Designing a minibinder against a DUF2846 domain-containing protein

The starting design is a helical minibinder of 70 residues that lays its first two helices against a DUF2846 domain-containing protein. All structures and binding effects described here are computed, not measured, and may be mistaken.

Target sequence: MKNFPFSVLLVSSLLTACVSANPEKAPHGGGPGSGSVVFYRTHSLQATLADAYIGTGDDYFLQLDEDEYTRVEVKGGFHQFRARAQGSVSSDTRVKVNPGETVCVEARPNYEELEWLAVPFVNAFIPSFVLEETPCPSAEEMSRWTRV

Starting binder sequence: QLLEFFFDFYLYHFLSELSAARDSRSRRRFLRKLRRARRRLESPEGKNDPSIVREEIRIIEAMIRIVEAL

Predicted complex (target, then binder):
């Protein structure tokens, strides 16, 4: 027999706003002074049921599954990207992109907070995904992934 | 302890993704993730107790049946 408060909390969690990705909201580069950002995600058992939603500002433009990547052209300068899962809060990461540069950003499970992500109530305030700037994967690694 | 985290974390994401899977394309995408998870559990990596893995597979199969019924 489950406690009534726990069941009420599960139902309340299902009522949180859903996120969706709109590719039209992707940042737009082009022209002199632009660079590129490669967003990618490797497989992991911890987050295999979830998509990483990646966005800027109030909008999400990418829904990224494991072993997927995409390249987005951006204006040179600082960009603040965010990542979240359904039912989770977002995390923000600032990335500098120099003209002509390609910067690689991995969407990773939030391994530093794994113990708290399993705790009801607490997990609502802890991001399931984080974005981390990484060395760009090799062409061999990326050939095994799907470009989206 | 890791298994309790695994099941609680999986259930949370299952419920969150299910609530968002409003159309057939979204449901097919979610089914693909569930079936991928089952395949990984069925692939022996020699690390887990077979009775625990069997229980994990049973739970994933129930999740698949729920989504297929929608």
């Amino acid at each position: 027999m489950k406690n009534f408060p726990f069941s009420v909390l599960l139902v309340s969690s299902l009522l949180t706003a859903c996120v969706s990705a709109n590719p039209e909201k992707a940042p737009h580069g082009g022209g002199p002074g632009s660079g590129s950002v490669v967003f990618y995600r490797t497989h992991s058992l911890q987050a295999t049921l979830a998509d990483a939603y990646i966005g800027t500002g109030d909008d999400y433009f990418l829904q990224l599954d494991e072993d997927e990547y995409t390249r987005v052209e951006v204006k040179g300068g600082f960009h603040q990207f965010r990542a979240r899962a359904q039912g989770s809060v977002s995390s923000d990461t600032r990335v500098k992109v120099n003209p002509g540069e390609t910067v690689c950003v991995e969407a990773r499970p939030n391994y530093e907070e794994l113990e708290w992500l399993a705790v009801p109530f607490v997990n609502a305030f802890i991001p399931s995904f984080v974005l981390e700037e990484t060395p760009c994967p090799s062409a061999e690694e990326m050939s095994r992934w799907t470009r989206v | 302890q890791l298994l309790e985290f695994f099941f609680d974390f999986y259930l949370y994401h299952f419920l969150s993704e299910l609530s968002a899977a409003r159309d057939s394309r979204s449901r097919r995408r979610f089914l693909r993730k569930l079936r991928r998870a089952r395949r990984r559990l069925e692939s022996p990596e020699g690390k887990n107790d077979p009775s625990i893995v069997r229980e994990e597979i049973r739970i994933i199969e129930a999740m698949i049946r729920i989504v297929e019924a929608l």

The binder's first helix lies along the target loop from Leu45 to Asp51 and also reaches target Gln86, Gly87 and the helical residues Leu117, Ala118 and Asn123. The second helix sets Leu34 against target Leu49 and presents Arg29, Lys33, Arg36 and Arg40 to an acidic patch formed by target Asp51, Asp65 and Glu66. Every swap below is made in the binder, and each mutant is built from and compared with the template, the best design up to that point.

Mutant 1. Phe9Tyr with Glu17Arg, both in the first helix, ranks lower than the template. Tyr9 touches target Gln46 and Leu117 just as phenylalanine did. Arg17 replaces a charge repulsion with a salt bridge to target Asp51 and bonds to the Leu49 backbone. However, it gives up glutamate's hydrogen bond to the Asp51 backbone and its contacts with Ala50 and Gln86, which may be worth more than the charge match.

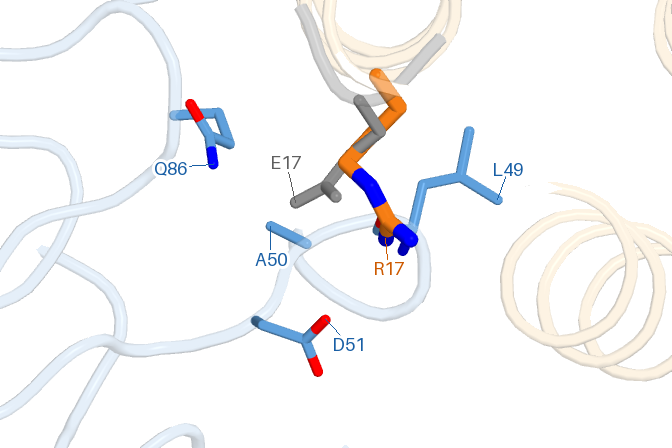
Close-up of binder Glu17Arg with target Leu49, Ala50, Asp51 and Gln86, the old side chain in gray, the new one in orange and target residues in blue. The close-ups each come from a single predicted structure, whose polar contacts are dashed; the text follows the consensus of the predictions, so the two can differ.

Mutant 2. Combining Tyr12Leu and Arg36Asn gives a large predicted loss. No reliable pose emerges, so only the old contacts offer clues. Tyr12 bonded to the backbone of target Gly87, which a leucine side chain cannot do. Arg36 bonded to target Thr48 and paired with Asp65 and Glu66, a role for which asparagine lacks both reach and charge.

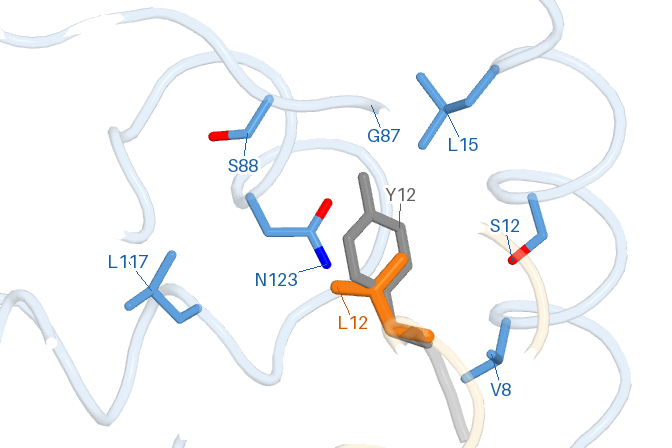
Close-up of binder Tyr12Leu with target residues including Gly87, Ser88, Leu117 and Asn123.

Mutant 3. With Phe6Ile, Tyr10Lys and Arg29Ser, the binder is predicted to bind worse. Position 6 has no lasting contact before or after. Lys10 preserves the hydrogen bond to the backbone of target Leu45 but loses the ring's packing against Leu45, Thr48 and Leu49. Ser29 gives up the salt bridge to target Asp51 and the contact with Gln63. Either the nonpolar or the charged loss could be responsible.

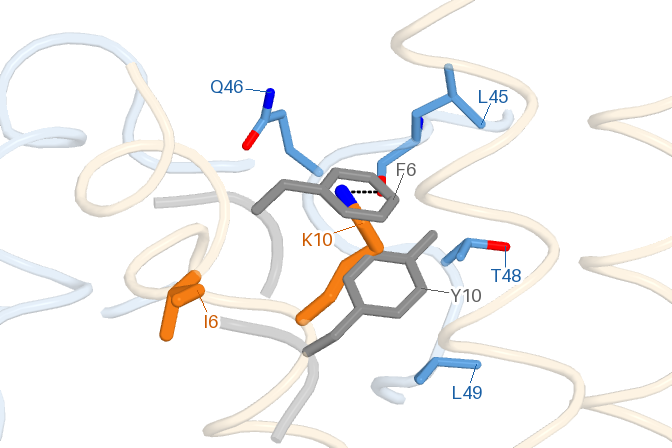
Close-up of binder Tyr10Lys and Phe6Ile with target Leu45, Gln46, Thr48 and Leu49.

Mutant 4. Glu17His and Arg40Lys together weaken the modelled interaction. Lys40, in the second helix, retains arginine's hydrogen bond to target Thr48 and salt bridge to Glu66. His17 only grazes target Leu49, Ala50 and Asp51, and binder Ala20 loses touch with target Gln86. Position 17 is the likelier cause, although the swaps are not tested apart.

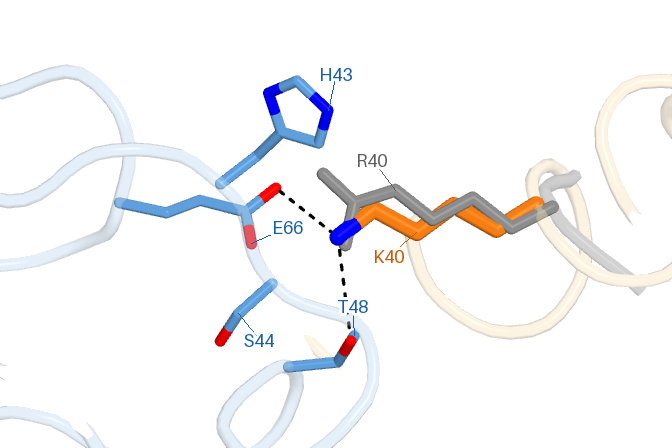
Close-up of binder Arg40Lys with target His43, Ser44, Thr48 and Glu66.

Mutant 5. The combination of Phe6Tyr, Phe9Leu and Glu17Arg ranks lower. Tyr6 gains contact with target Leu45 and a hydrogen bond to Gln46, while Leu9 keeps the partners of phenylalanine. Arg17 again forms a salt bridge with target Asp51 at the expense of glutamate's backbone bond and packing. Added contacts evidently do not guarantee a predicted gain.

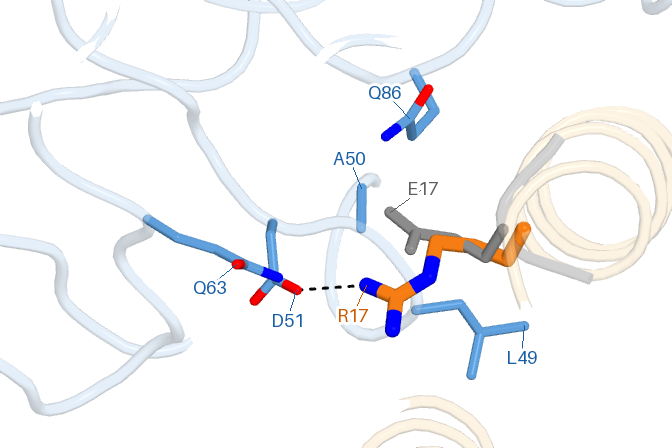
Close-up of binder Glu17Arg with target Leu49, Ala50, Asp51, Gln63 and Gln86.

Mutant 6. Phe9Lys, Arg29Gln and Arg36Met yield a binder predicted to bind far worse. The complex cannot be modelled with confidence. Lys9 puts a charge where a ring lay against target Leu117, and the other swaps remove the positive charges that paired with target Asp51, Asp65 and Glu66. Both the nonpolar and the electrostatic fit probably suffer.

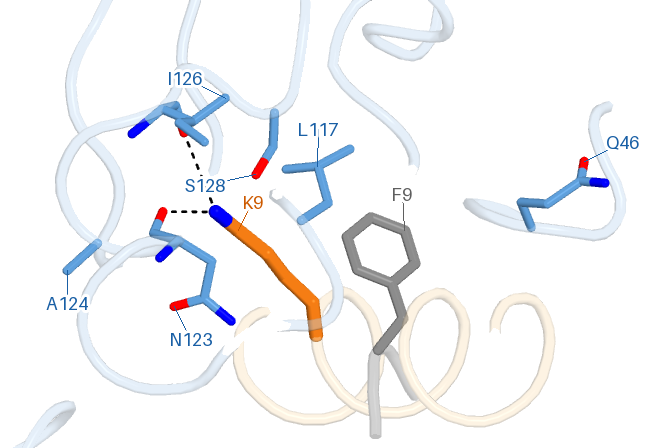
Close-up of binder Phe9Lys with target residues including Gln46, Leu117, Asn123 and Ala124.

Mutant 7. A predicted loss follows from Phe6Met, Glu17Pro and Arg40Met. Met6 reaches target Leu45, and Met40 trades arginine's polar bonds for packing against target His43, Leu45 and Thr48. Pro17 makes no lasting contact, and because proline lacks a backbone amide hydrogen, it may distort the first helix. The binder shifts position, and its Tyr10 lets go of target Leu45.

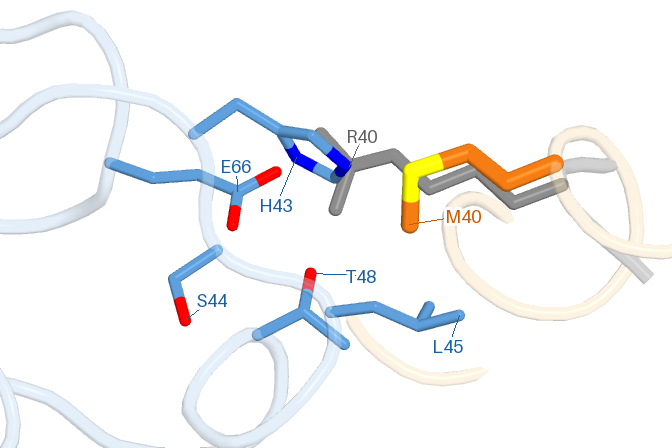
Close-up of binder Arg40Met with target His43, Ser44, Leu45, Thr48 and Glu66.

Mutant 8. Arg29Trp paired with Leu34Gln ranks far lower. The binder's placement becomes uncertain. Tryptophan cannot replace arginine's salt bridge to target Asp51, and glutamine brings a polar amide where leucine met target Leu49. Both swaps plausibly loosen the second helix's hold.

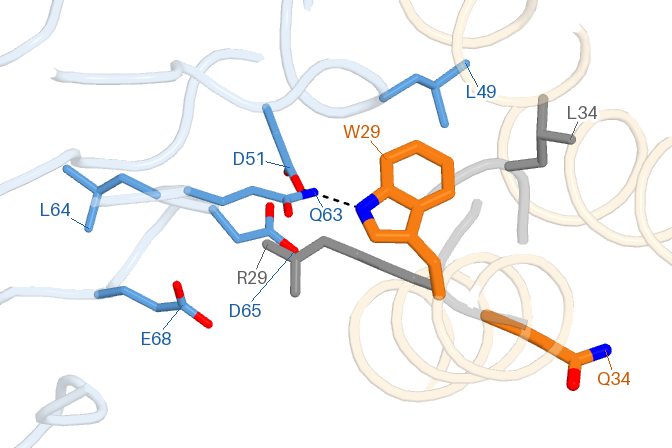
Close-up of binder Arg29Trp and Leu34Gln with target residues including Leu49, Asp51, Gln63 and Asp65.

Mutant 9. Tyr12Arg, His13Gln and Ser16Asn, all in the first helix, make the modelled interaction stronger. Arg12 keeps the bond to the backbone of target Gly87 and adds one to that of Asn123. Where His13 simply rested on target Ala50, Gln13 bonds to the backbone of Gln46 and Leu49 and fits against Ala47, Leu49 and Ala50. Asn16 adds a backbone hydrogen bond to the existing contact with target Gln86. Loops often leave backbone groups exposed, and these polar side chains appear well suited to satisfying them. No swap can be credited alone, and all three pass into the new template.

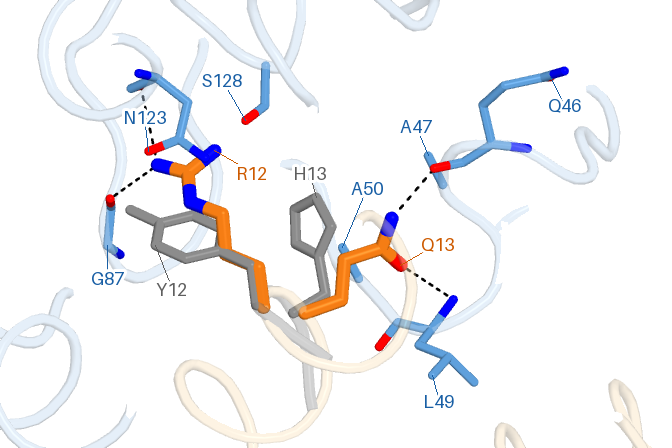
Close-up of binder Tyr12Arg and His13Gln with target residues including Gln46, Leu49, Ala50, Gly87 and Asn123.

Mutant 10. Tyr10Leu with Gly46Arg ranks about level with the template, which is retained. Leu10 still touches target Leu49 but loses Thr48 and Leu45, including the backbone bond. Arg46, in a binder loop, only brushes target Leu45. Since leucine is tolerated here and lysine appeared in a lower-ranked mutant, nonpolar contact with Leu49 may matter more than tyrosine's hydrogen bond.

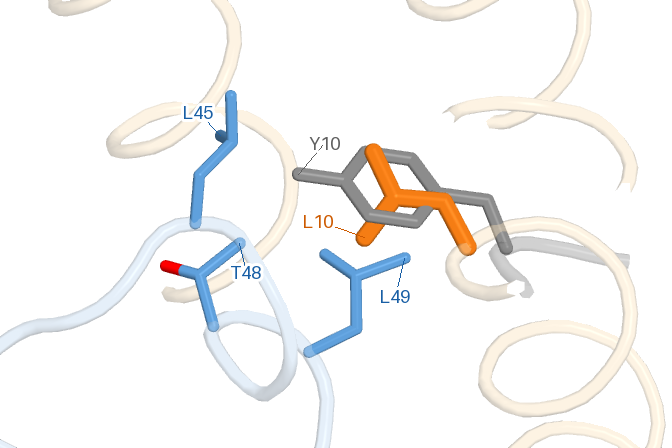
Close-up of binder Tyr10Leu with target Leu45, Thr48 and Leu49.

Mutant 11. The binder carrying Leu3Lys and Gln13Leu is predicted to bind worse. Position 3 stays out of the interface. Leu13 retains contact only with target Ala50, having no side-chain amide for the backbone of Gln46 and Leu49, and binder Arg12 loses its bond to target Asn123. A purely nonpolar residue seems a poor match for this part of the loop.

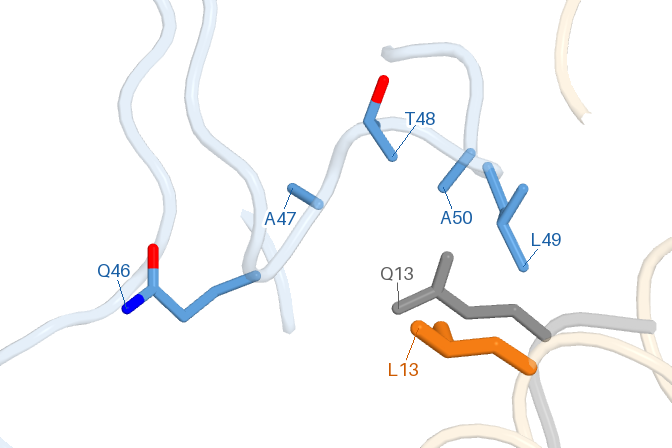
Close-up of binder Gln13Leu with target Gln46, Ala47, Thr48, Leu49 and Ala50.

Mutant 12. Leu11Ile and Leu34Arg bring a large predicted loss. Leu11 in the first helix had hardly any target contact to lose, whereas Leu34 lay against target Leu49, which Arg34 no longer does. The binder settles differently, and its Arg12 parts from target Asn123. Together with the earlier glutamine result, this suggests that position 34 should be hydrophobic, perhaps for the binder's own fold as well as for the interface.

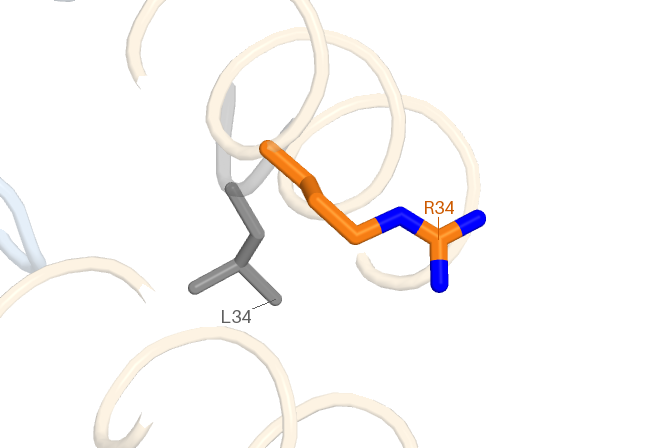
Close-up of binder Leu34Arg, with the template laid onto the mutant's pose and no target residue near enough to be drawn.

Mutant 13. Phe9Ile, Arg40Asp and Pro50Ser leave predicted binding essentially unchanged, and the template stays. Ile9 meets target Leu117 and Ala118, where phenylalanine in this template met Leu114 and Ala118. Position 50, in the third helix, makes no contact either way. Asp40 loses the bond to target Thr48 and sets a like charge beside Glu66. Arg40 therefore seems dispensable, unless the other swaps offset its loss.

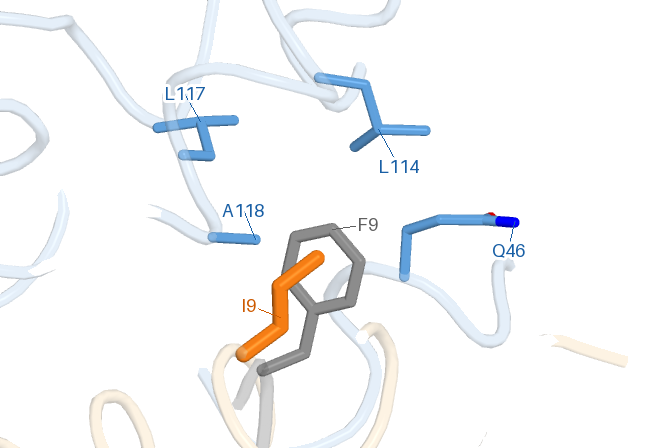
Close-up of binder Phe9Ile with target Gln46, Leu114, Leu117 and Ala118.

Mutant 14. With Arg12Tyr, Leu15Phe and Glu17Arg, the modelled interaction gets much weaker. Tyr12 keeps the backbone bonds to target Gly87 and Asn123, and position 15 loses only marginal contacts. Arg17 once more exchanges glutamate's interactions for a salt bridge to target Asp51. That exchange recurs in lower-ranked mutants, but the contacts do not explain the size of this drop.

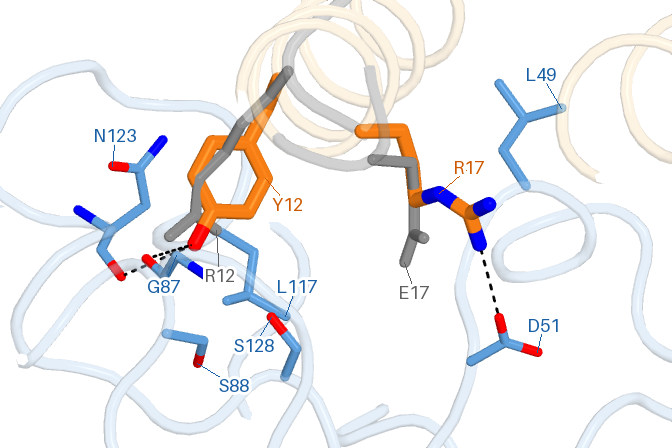
Close-up of binder Arg12Tyr and Glu17Arg with target residues including Leu49, Asp51, Gly87 and Asn123.

Mutant 15. Asp8Val with Phe30Leu is a predicted gain, and both swaps enter the template. Val8 in the first helix touches target Ala118, as aspartate did, and position 30 in the second helix only skims target Leu49 before and after. The contacts thus do not account for the result. One possibility is that valine suits the nonpolar alanine better than a carboxylate, which is costly to strip of water.

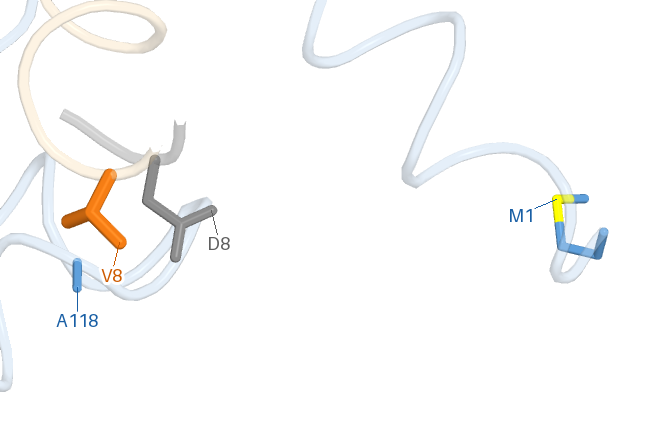
Close-up of binder Asp8Val with target Met1 and Ala118.

Mutant 16. Phe5Tyr, Arg12Tyr and Gln13His produce no appreciable change in rank, so the template is kept. Tyr5 leaves target Leu45 and Gln46 and just grazes Leu114. Tyr12 still lies against target Asn123, and His13 against Ala47, Leu49 and Ala50, but both lose their predecessors' hydrogen bonds. The contacts would suggest a loss, so those bonds are apparently not essential in this template.

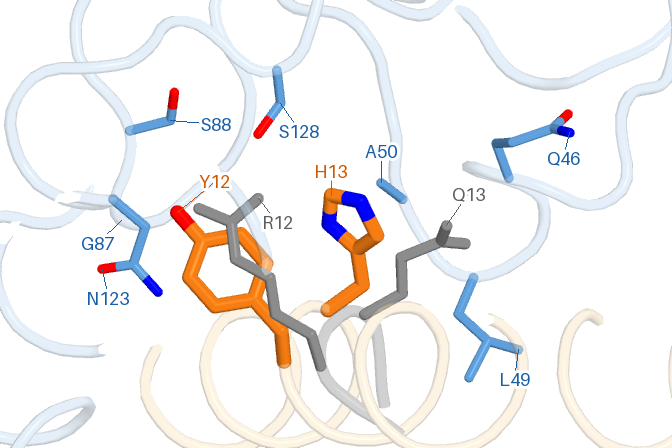
Close-up of binder Gln13His and Arg12Tyr with target residues including Gln46, Leu49, Ala50, Gly87 and Asn123.

Mutant 17. Gln13Trp, Arg29Lys and Lys33Ala give a binder that ranks far lower. No dependable pose is found. Tryptophan may be too bulky for the place glutamine filled along the target's Gln46 to Ala50 stretch. Ala33 cannot reproduce lysine's contact with target Leu49 or its salt bridges to Asp51 and Asp65. Lys29 keeps its charge but may not span target Asp51 and Glu68 as arginine did.

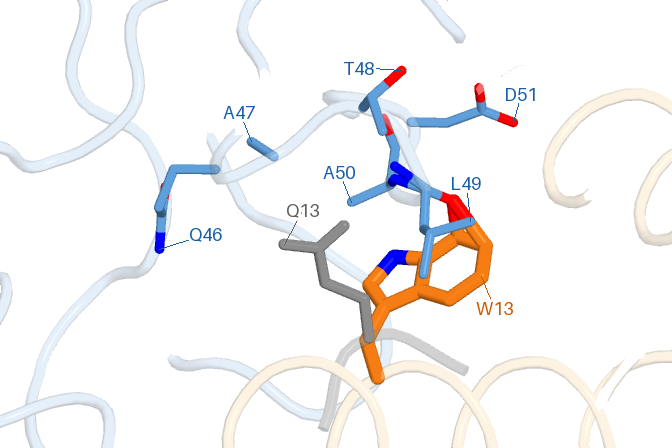
Close-up of binder Gln13Trp with the target loop from Gln46 to Asp51.

The best design overall is mutant 15, which carries Asp8Val, Tyr12Arg, His13Gln, Ser16Asn and Phe30Leu. It ranks far higher than the starting design, and its interface is predicted with confidence.

Final binder sequence: QLLEFFFVFYLRQFLNELSAARDSRSRRRLLRKLRRARRRLESPEGKNDPSIVREEIRIIEAMIRIVEAL

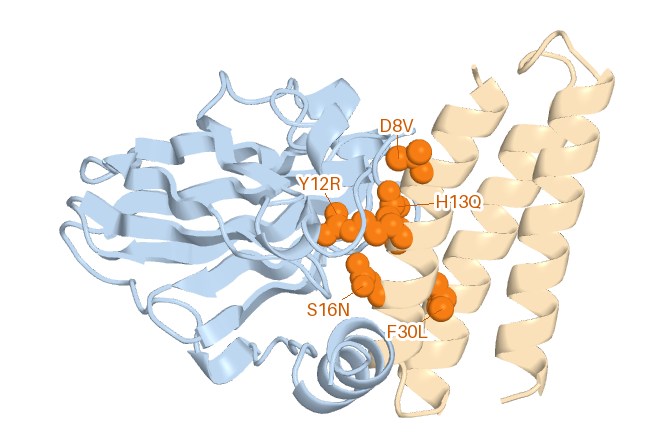
The whole final complex, with the target in pale blue, the binder in pale orange and side chains that differ from the start as orange spheres.

Against this target, the predictions favor nonpolar side chains at binder positions 8 and 9, facing target Leu114, Leu117 and Ala118, and at 10 and 34, facing target Leu49. Positions 9 and 10 appear to accept aliphatic residues as well as rings. Along the target's loops, they favor Arg12, Gln13 and Asn16, which can bond to exposed backbone, although tyrosine at 12 and histidine at 13 can also serve. On the second helix, they favor Arg29, Lys33 and Arg36 opposite target Asp51, Asp65, Glu66 and Glu68, with more latitude at position 40.

The predictions argue against polar or charged residues at position 34, lysine at 9 or 10, leucine or tryptophan at 13, and removing positive charge from 29, 33 or 36. They also favor keeping Glu17 despite its nearness to target Asp51, since every mutant that replaces it ranks lower. Because the swaps are always tested in combination, each of these preferences remains an inference.